Designing a minibinder against topoisomerase 6 subunit A

The target is subunit A of the archaeal type 2 DNA topoisomerase 6, possibly just one domain of it. The site spans a short strand and nearby helices and loops.

Target sequence: MHLKGQPARSTRRFIKRLNEEKKLPVLVFTDCDPWSFRIYGSVAYGAIKTAHISEYLATPVAQYLGVTPSDIENYKLPTDTLTSEDIAALKSELDDPRFQDQFWKHEIKLQLNIGRKSEQQALAKYGLDYVTDTYLPEKLVEMGMLKK

Starting minibinder, 86 residues: MDFTFDFISRDAVIEVDIFRDEDDENTLYVVIQSSSGHDEDDAERMFRIALKLLELLLRQLGVDYTIIFEDDDGDEVFPFPLFSRN

Modelled complex:
């Protein structure tokens, strides 16, 4: 099934994060491809087209855990080659206001440079215990959400 | 509902809603809803990943939580004493 407009409904069902509690962040964990980055953009910024864009871009409500282009190299993930459509989407994302911070500029340029994409399930190639016991703790430490 | 986790993959959409009990602030209800028509193994994998993320983050915060899991029919599944401190 093609999910191009997928779950715009599930994206809009994301409830705003609990900033008052200062507890759990909203984390996005999906494929490493330009379409998944757009899913993140919808989650992190909600109905950004109906609100003042500069206010929302200063404080996204979600963080991207993975899979990142950096993860492809750091964890030696199985990959596929970017299609021409993927490349066009990545280039469009470089100009997208939602992806102008230092993290996204770096990761999108990295993916264009390596020319590869990866599915989130690629991590499970090493077994679910690798994902839960190695990958997730390391990513949370990297993101400043977990101390060793 | 105090906060929500959603885990989205190309092959599955799993929505995780977390509620704090009105009477016991240390009890969390975790409601997991999967989209129909998706591979059950992929949904289970994402569910187990979501549980591990919750465990890591809750332990970091030093807050005692009891997590009760329900399937999309509202039936309690896989009760985990892992997060319980009663």
């Amino acid at each position: 099934m093609h999910l191009k407009g997928q779950p715009a409904r599930s994206t809009r069902r994301f409830i705003k994060r609990l900033n008052e509690e200062k507890k759990l962040p909203v984390l996005v964990f999906t494929d490493c491809d330009p379409w998944s980055f757009r899913i993140y953009g919808s989650v992190a910024y909600g109905a950004i087209k109906t609100a003042h864009i500069s206010e929302y871009l200063a404080t996204p409500v979600a963080q991207y855990l993975g899979v990142t282009p950096s993860d492809i190299e750091n964890y030696k993930l199985p990959t596929d080659t970017l299609t021409s459509e993927d490349i066009a989407a990545l280039k469009s994302e470089l100009d997208d206001p939602r992806f102008q911070d230092q993290f996204w500029k770096h990761e999108i340029k990295l993916q264009l440079n390596i020319g590869r994409k990866s599915e989130q399930q690629a991590l499970a190639k090493y077994g679910l215990d690798y994902v839960t016991d190695t990958y997730l703790p390391e990513k949370l430490v990297e993101m400043g959400m977990l101390k060793k | 509902m105090d906060f929500t986790f959603d885990f989205i993959s190309r092959d599955a959409v799993i929505e995780v809603d977390i509620f704090r009990d009105e009477d016991d602030e240390n009890t969390l209800y975790v409601v997991i809803q999967s989209s129909s028509g998706h591979d059950e193994d992929d949904a289970e994998r994402m569910f187990r990943i979501a549980l591990k993320l919750l465990e890591l983050l809750l332990r970091q915060l030093g807050v005692d939580y009891t997590i009760i899991f329900e399937d999309d029919d509202g039936d309690e599944v896989f009760p985990f004493p892992l997060f319980s401190r009663n």

Structures and outcomes alike come from computer prediction, and none has been confirmed by experiment. The starting design has no reliably predicted placement on the target. Each step mutates the running best binder and is compared with it.

Step 1. Q: Can serine 9 to asparagine be regarded as beneficial for engaging the target? A: No, it is predicted to be inconsequential. The new loop amide hydrogen-bonds to target Gln120, but this brings no clear advantage, and the starting design stays.

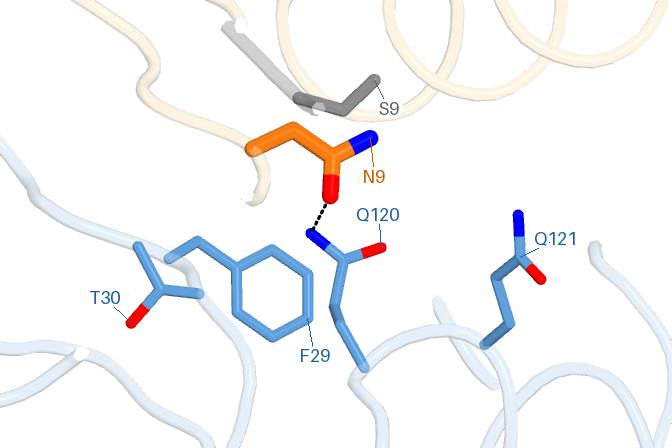
Serine 9 to asparagine near target Phe29, Thr30, Gln120 and Gln121, with the old side chain gray, the new one orange and target residues blue. Only one of the repeated predictions is pictured each time, with dashes for its possible hydrogen bonds; the text counts only contacts that most of the models share.

Step 2. Q: What does aspartate 75 to asparagine do to affinity? A: It raises predicted affinity, giving a new running best. The mutation removes a negative charge from a loop, yet Asn75 makes no lasting contact with the target, so contacts do not explain the gain.

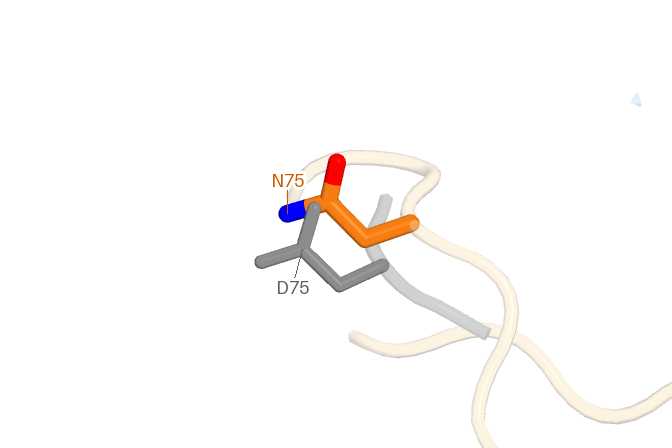
Aspartate 75 to asparagine, with the old binder overlaid on the new pose and no target residue close enough to draw.

Step 3. Q: How does a variant with phenylalanine 3 to valine, leucine 53 to valine and leucine 58 to histidine compare with the running best? A: It falls short in predicted affinity and cannot be placed reliably. Previously, Phe3 in the first strand rested on target Leu24, while in the helix Leu53 met target Leu136 and Leu140, and Leu58 grazed target Leu24. Smaller or more polar side chains probably cover these greasy surfaces less well.

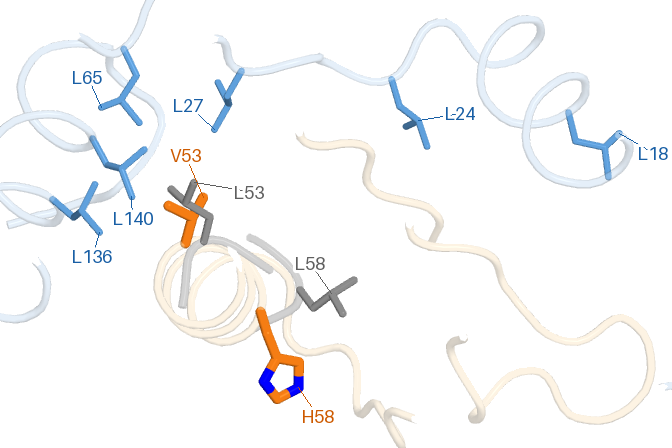
Leucine 53 to valine and leucine 58 to histidine near target Leu24, Leu27, Leu136 and Leu140.

Step 4. Q: Does arginine 45 to phenylalanine benefit engagement? A: No, the predicted effect is negligible. This helix residue trades a hydrogen bond to target Gln120 for broader packing on target Gln120, Gln121, Ala124 and Leu128. The binder moves, and Ile8 and Leu56 each lose a contact, perhaps offsetting the ring's contribution.

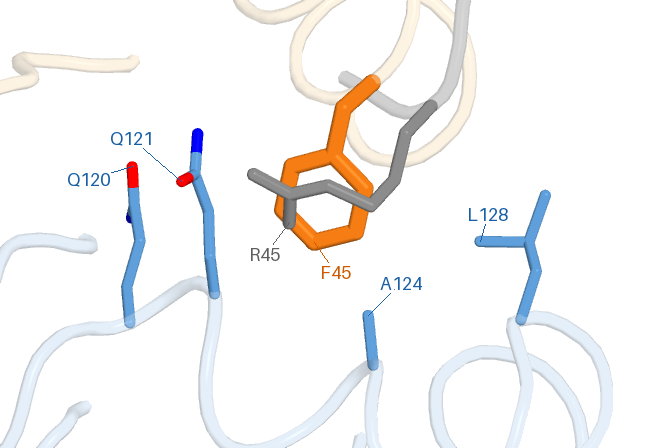
Arginine 45 to phenylalanine near target Gln120, Gln121, Ala124 and Leu128.

Step 5. Q: What do histidine 38 to leucine and arginine 45 to phenylalanine do to affinity? A: Nothing meaningful; predicted affinity holds steady. Loop position 38 stays out of the interface, while the ring now also reaches target Phe29. Binder Ser9 gains a hydrogen bond to target Gln120, but Ile8 loses hold of target Thr30 and Ile39.

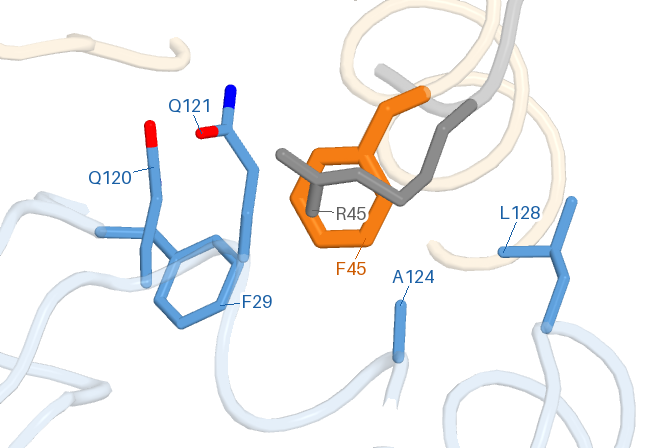
Arginine 45 to phenylalanine near target Phe29, Gln120, Gln121, Ala124 and Leu128.

Step 6. Q: How does aspartate 17 to glycine with leucine 57 to histidine compare with the running best? A: It falls far short in predicted affinity, with no dependable placement. Asp17 had no persistent target contact, but glycine may loosen its strand. Leu57 brushed target Leu24, Leu27, Leu140 and Met145, a nonpolar patch likely to suit histidine poorly. Either mutation could be responsible.

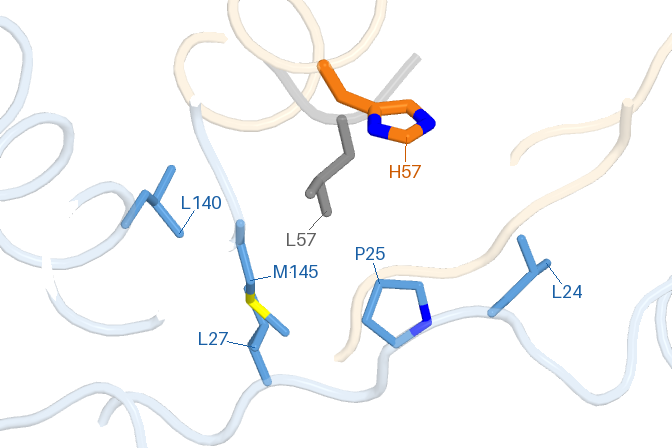
Leucine 57 to histidine near target Leu24, Leu27, Leu140 and Met145.

Step 7. Q: Are arginine 10 to lysine and leucine 28 to alanine beneficial? A: No, they are inconsequential for predicted binding. Loop position 10 keeps its charge but loses faint contact with target Thr30 and Asp31, and strand position 28 remains outside the interface. Ile8 also loses its backbone hydrogen bond to target Thr30.

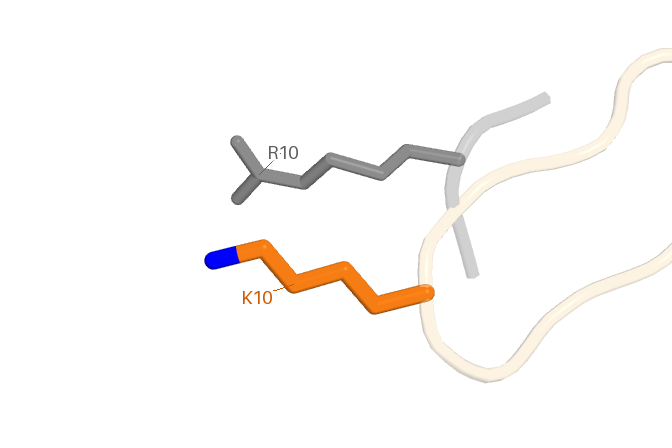
Arginine 10 to lysine, with the old binder overlaid on the new pose and no target residue near enough to show.

Step 8. Q: What happens to affinity with aspartate 2 to glutamate, aspartate 17 to glutamate and glutamate 25 to methionine? A: Predicted affinity hardly moves. Position 2 swaps a glancing contact with target Ile15 for one with target Leu24. The other two never settle against the target, which may explain the tolerance.

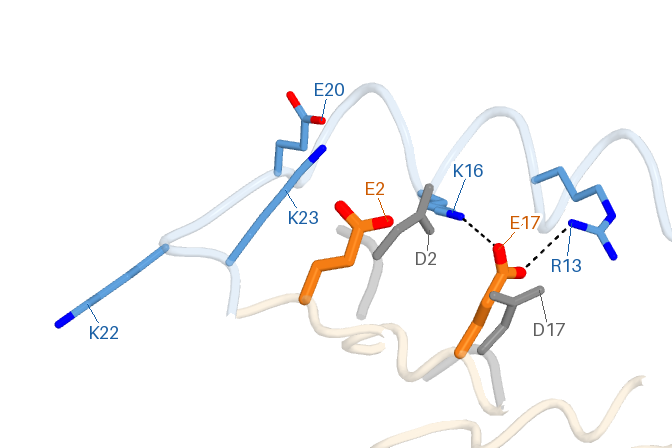
Aspartates 2 and 17 to glutamate, with the old binder overlaid on the new pose, near target Arg13, Lys16, Lys22 and Lys23.

Step 9. Q: How does aspartate 72 to glutamate compare with the running best? A: It matches closely in predicted affinity. The loop keeps its charge, and neither side chain holds on to the target, although the binder shifts and Leu56 leaves target Leu146.

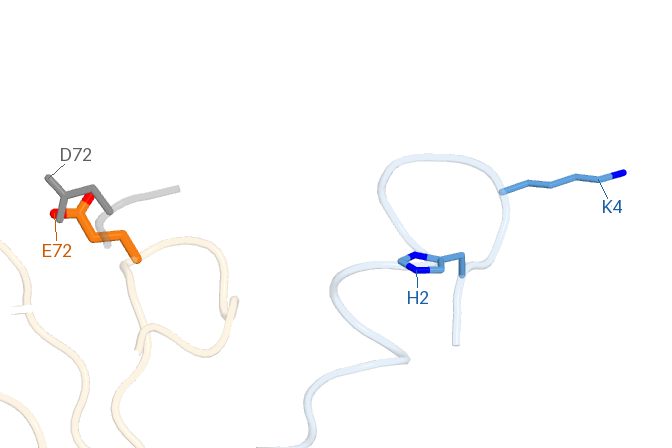
Aspartate 72 to glutamate near target His2 and Lys4.

Step 10. Q: Can threonine 4 to arginine, phenylalanine 5 to isoleucine and leucine 61 to glutamate be regarded as beneficial? A: Yes, they improve predicted binding and are carried forward. Thr4 only skimmed target Pro25 and Val26; Arg4 lies against Val26 and forms backbone hydrogen bonds with target Pro25 and Leu27. Position 5 moves from target Leu24 to Leu27, while helix position 61 stays clear. Binder Asp6 gains backbone pairing with target Phe29, and Ile8 switches its hydrogen bond from target Thr30 to Gln120. Better strand-to-strand pairing is a plausible cause, though no single mutation can be credited.

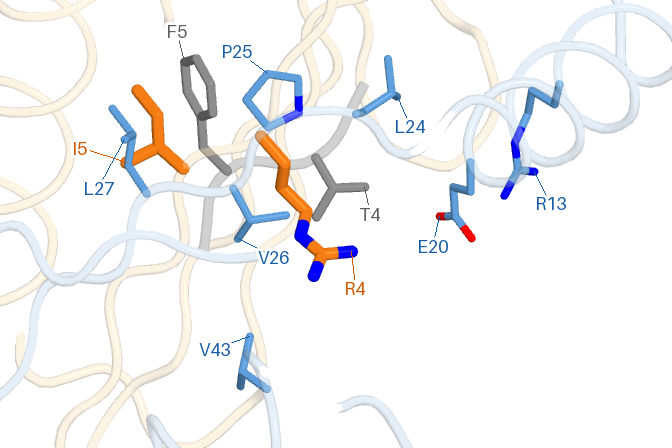
Threonine 4 to arginine and phenylalanine 5 to isoleucine near target Leu24, Pro25, Val26 and Leu27.

Step 11. Q: What do phenylalanine 3 to isoleucine and leucine 53 to phenylalanine do to affinity? A: They lower predicted affinity. Position 3 still meets target Pro25, but Phe53 gives up target Leu65 and Leu136, keeping Leu140 and adding Leu27. Ile8 and Arg45 lose contacts too, despite a new salt bridge from Lys52 to target Asp133. Leucine may fit this pocket better than either valine or phenylalanine, but position 3 changes in both tests.

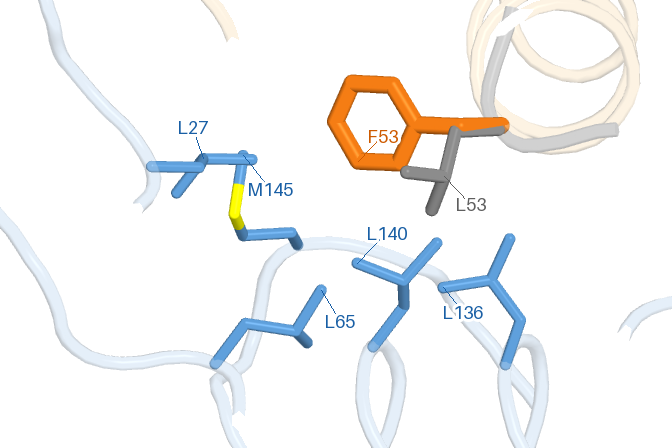
Leucine 53 to phenylalanine near target Leu27, Leu65, Leu136 and Leu140.

Step 12. Q: How does a variant with leucine 56 to phenylalanine, tyrosine 65 to alanine and threonine 66 to isoleucine compare? A: Its predicted affinity is level with the running best. Helix position 56 leaves target Leu136, Leu140 and Leu146, keeping Pro137 and adding Asp133. Ala65 newly grazes target His2, and Ile66 meets target Pro7. Phe3 and Tyr29 gain packing while Arg45 and Ile49 lose some, so the effects may cancel.

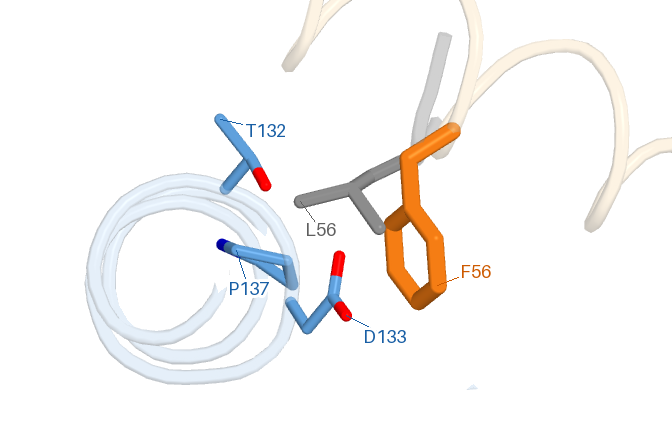
Leucine 56 to phenylalanine, with the old binder overlaid on the new pose, near target Thr132, Asp133 and Pro137.

Step 13. Q: Is aspartate 2 to asparagine beneficial? A: No, it makes little predicted difference. Both side chains lean on target Leu24 near the binder's N-terminus, suggesting that this contact does not depend on charge.

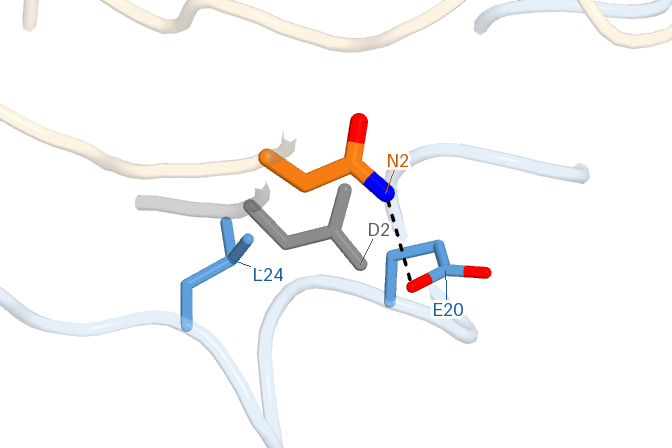
Aspartate 2 to asparagine near target Glu20 and Leu24.

Step 14. Q: What does aspartate 2 to asparagine do to affinity when joined by glutamate 22 to proline? A: The pair raises predicted affinity, and both are kept. Asn2 still meets target Leu24, and Phe3 gains target Leu27. Since Asn2 alone is neutral, the gain points to Pro22 or the combination. Proline makes no consistent target contact here, but may stiffen its loop.

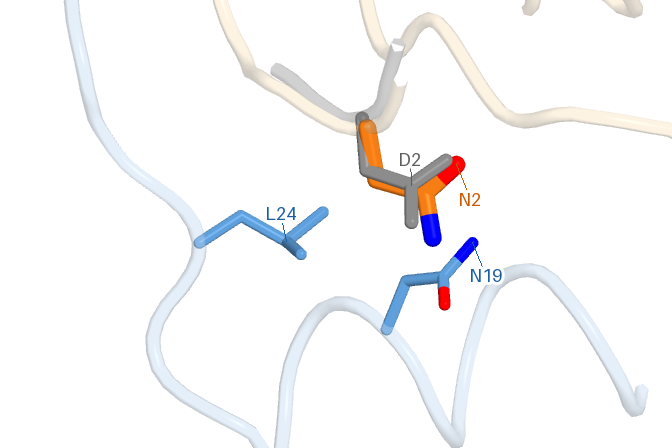
Aspartate 2 to asparagine near target Asn19 and Leu24.

Step 15. Q: How does phenylalanine 7 to valine with threonine 27 to isoleucine compare with the running best? A: It comes out ahead in predicted affinity and takes its place. Val7 retains contact with target Phe29, and position 27 remains away from the target. Leu53 gains target Leu27, while Phe3, Ile8 and Leu56 each lose a contact. Both new residues suit strands, but the contacts leave the gain unexplained.

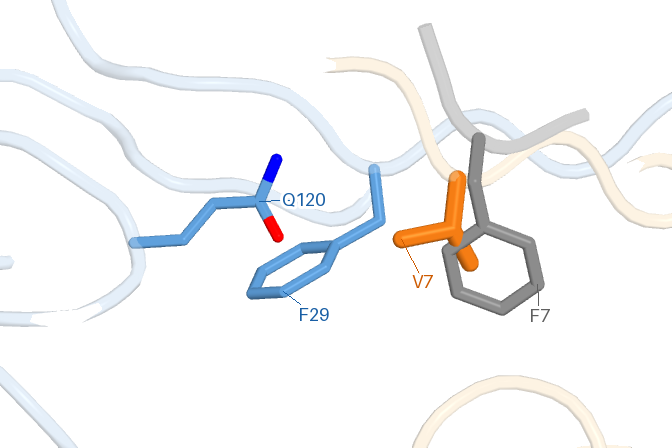
Phenylalanine 7 to valine near target Phe29 and Gln120.

Step 16. Q: Do arginine 45 to phenylalanine and isoleucine 49 to valine help engagement? A: No, predicted binding is essentially unchanged. The ring again forfeits the hydrogen bond to target Gln120 and reaches target Leu128 and Val131. The shorter Val49 loses Val131 but keeps target Phe29 and Leu136, so one helix residue may be covering for the other.

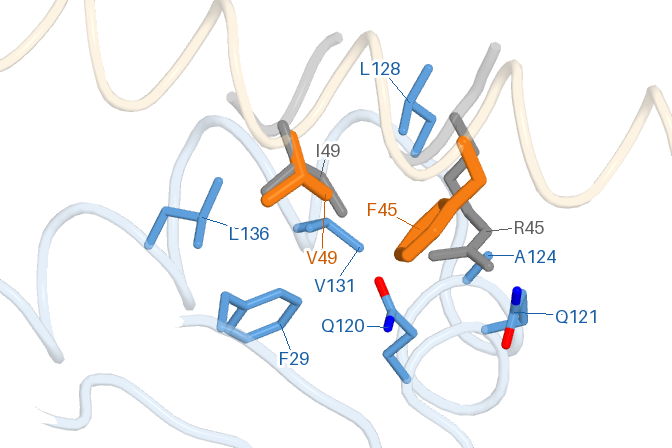
Arginine 45 to phenylalanine and isoleucine 49 to valine near target Phe29, Gln120, Leu128, Val131 and Leu136.

Step 17. Q: What do isoleucine 5 to alanine, aspartate 6 to lysine and leucine 57 to methionine do to affinity? A: They lower predicted affinity sharply. Position 5 still brushes target Leu27, and Lys6 preserves the backbone pairing while adding target Val43. Met57 keeps target Met145 but loses Leu140, and Ile49 loses target Leu136. Weaker hydrophobic packing may contribute, though these modest changes do not fully explain so large a drop.

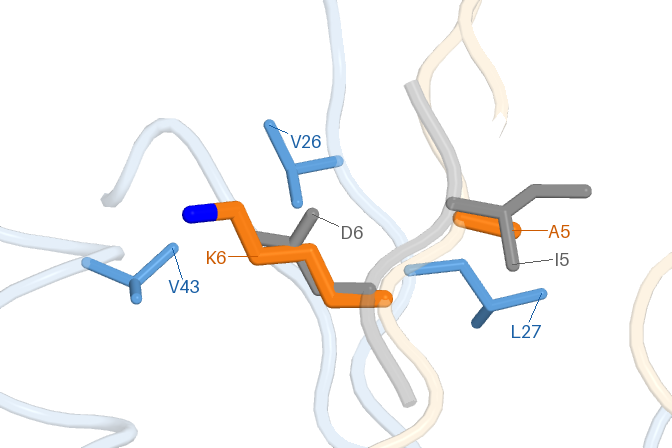
Aspartate 6 to lysine and isoleucine 5 to alanine near target Val26, Leu27 and Val43.

The best design is the one from step 15, which also carries the mutations from steps 2, 10 and 14. It has a confidently modelled interface and is predicted to bind far better than the start.

Final sequence: MNFRIDVISRDAVIEVDIFRDPDDENILYVVIQSSSGHDEDDAERMFRIALKLLELLLRQEGVDYTIIFEDDDGNEVFPFPLFSRN

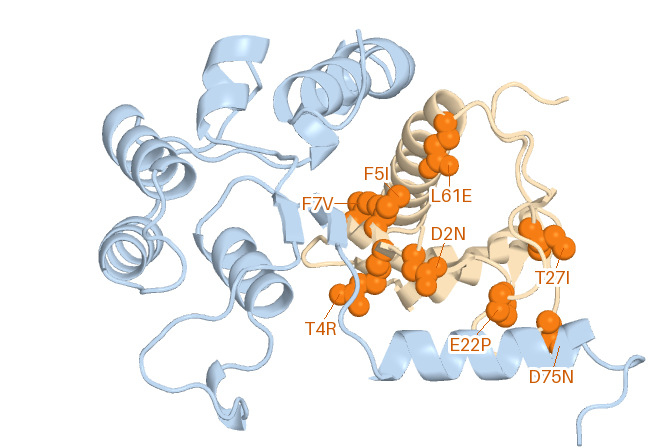
The final complex, with the target pale blue, the binder pale orange and side chains that differ from the start as orange spheres.

The predictions favor a binder strand that pairs, through the backbone of positions 4, 6 and 8, with target Pro25, Leu27 and Phe29. Nonpolar side chains accompany it: Phe3 on target Pro25, a compact Val7 on target Phe29 and Ile8 on target Ile39. Alongside, a hydrophobic helix face of Ile49, Leu53, Leu56 and Leu57 covers the patch around target Leu136 and Leu140.

At the edges, binder Phe19 and Pro22 rest on target Ile15, while Arg10 and Glu70 form salt bridges with target Asp33 and Arg12, respectively. Position 45 accepts either arginine or phenylalanine beside target Gln120.

The predictions argue against replacing Phe3, Leu53 or Leu57, or putting glycine in the second strand, although each warning rests on combined mutations. They also give little reason to pursue conservative swaps between like-charged residues in the loops.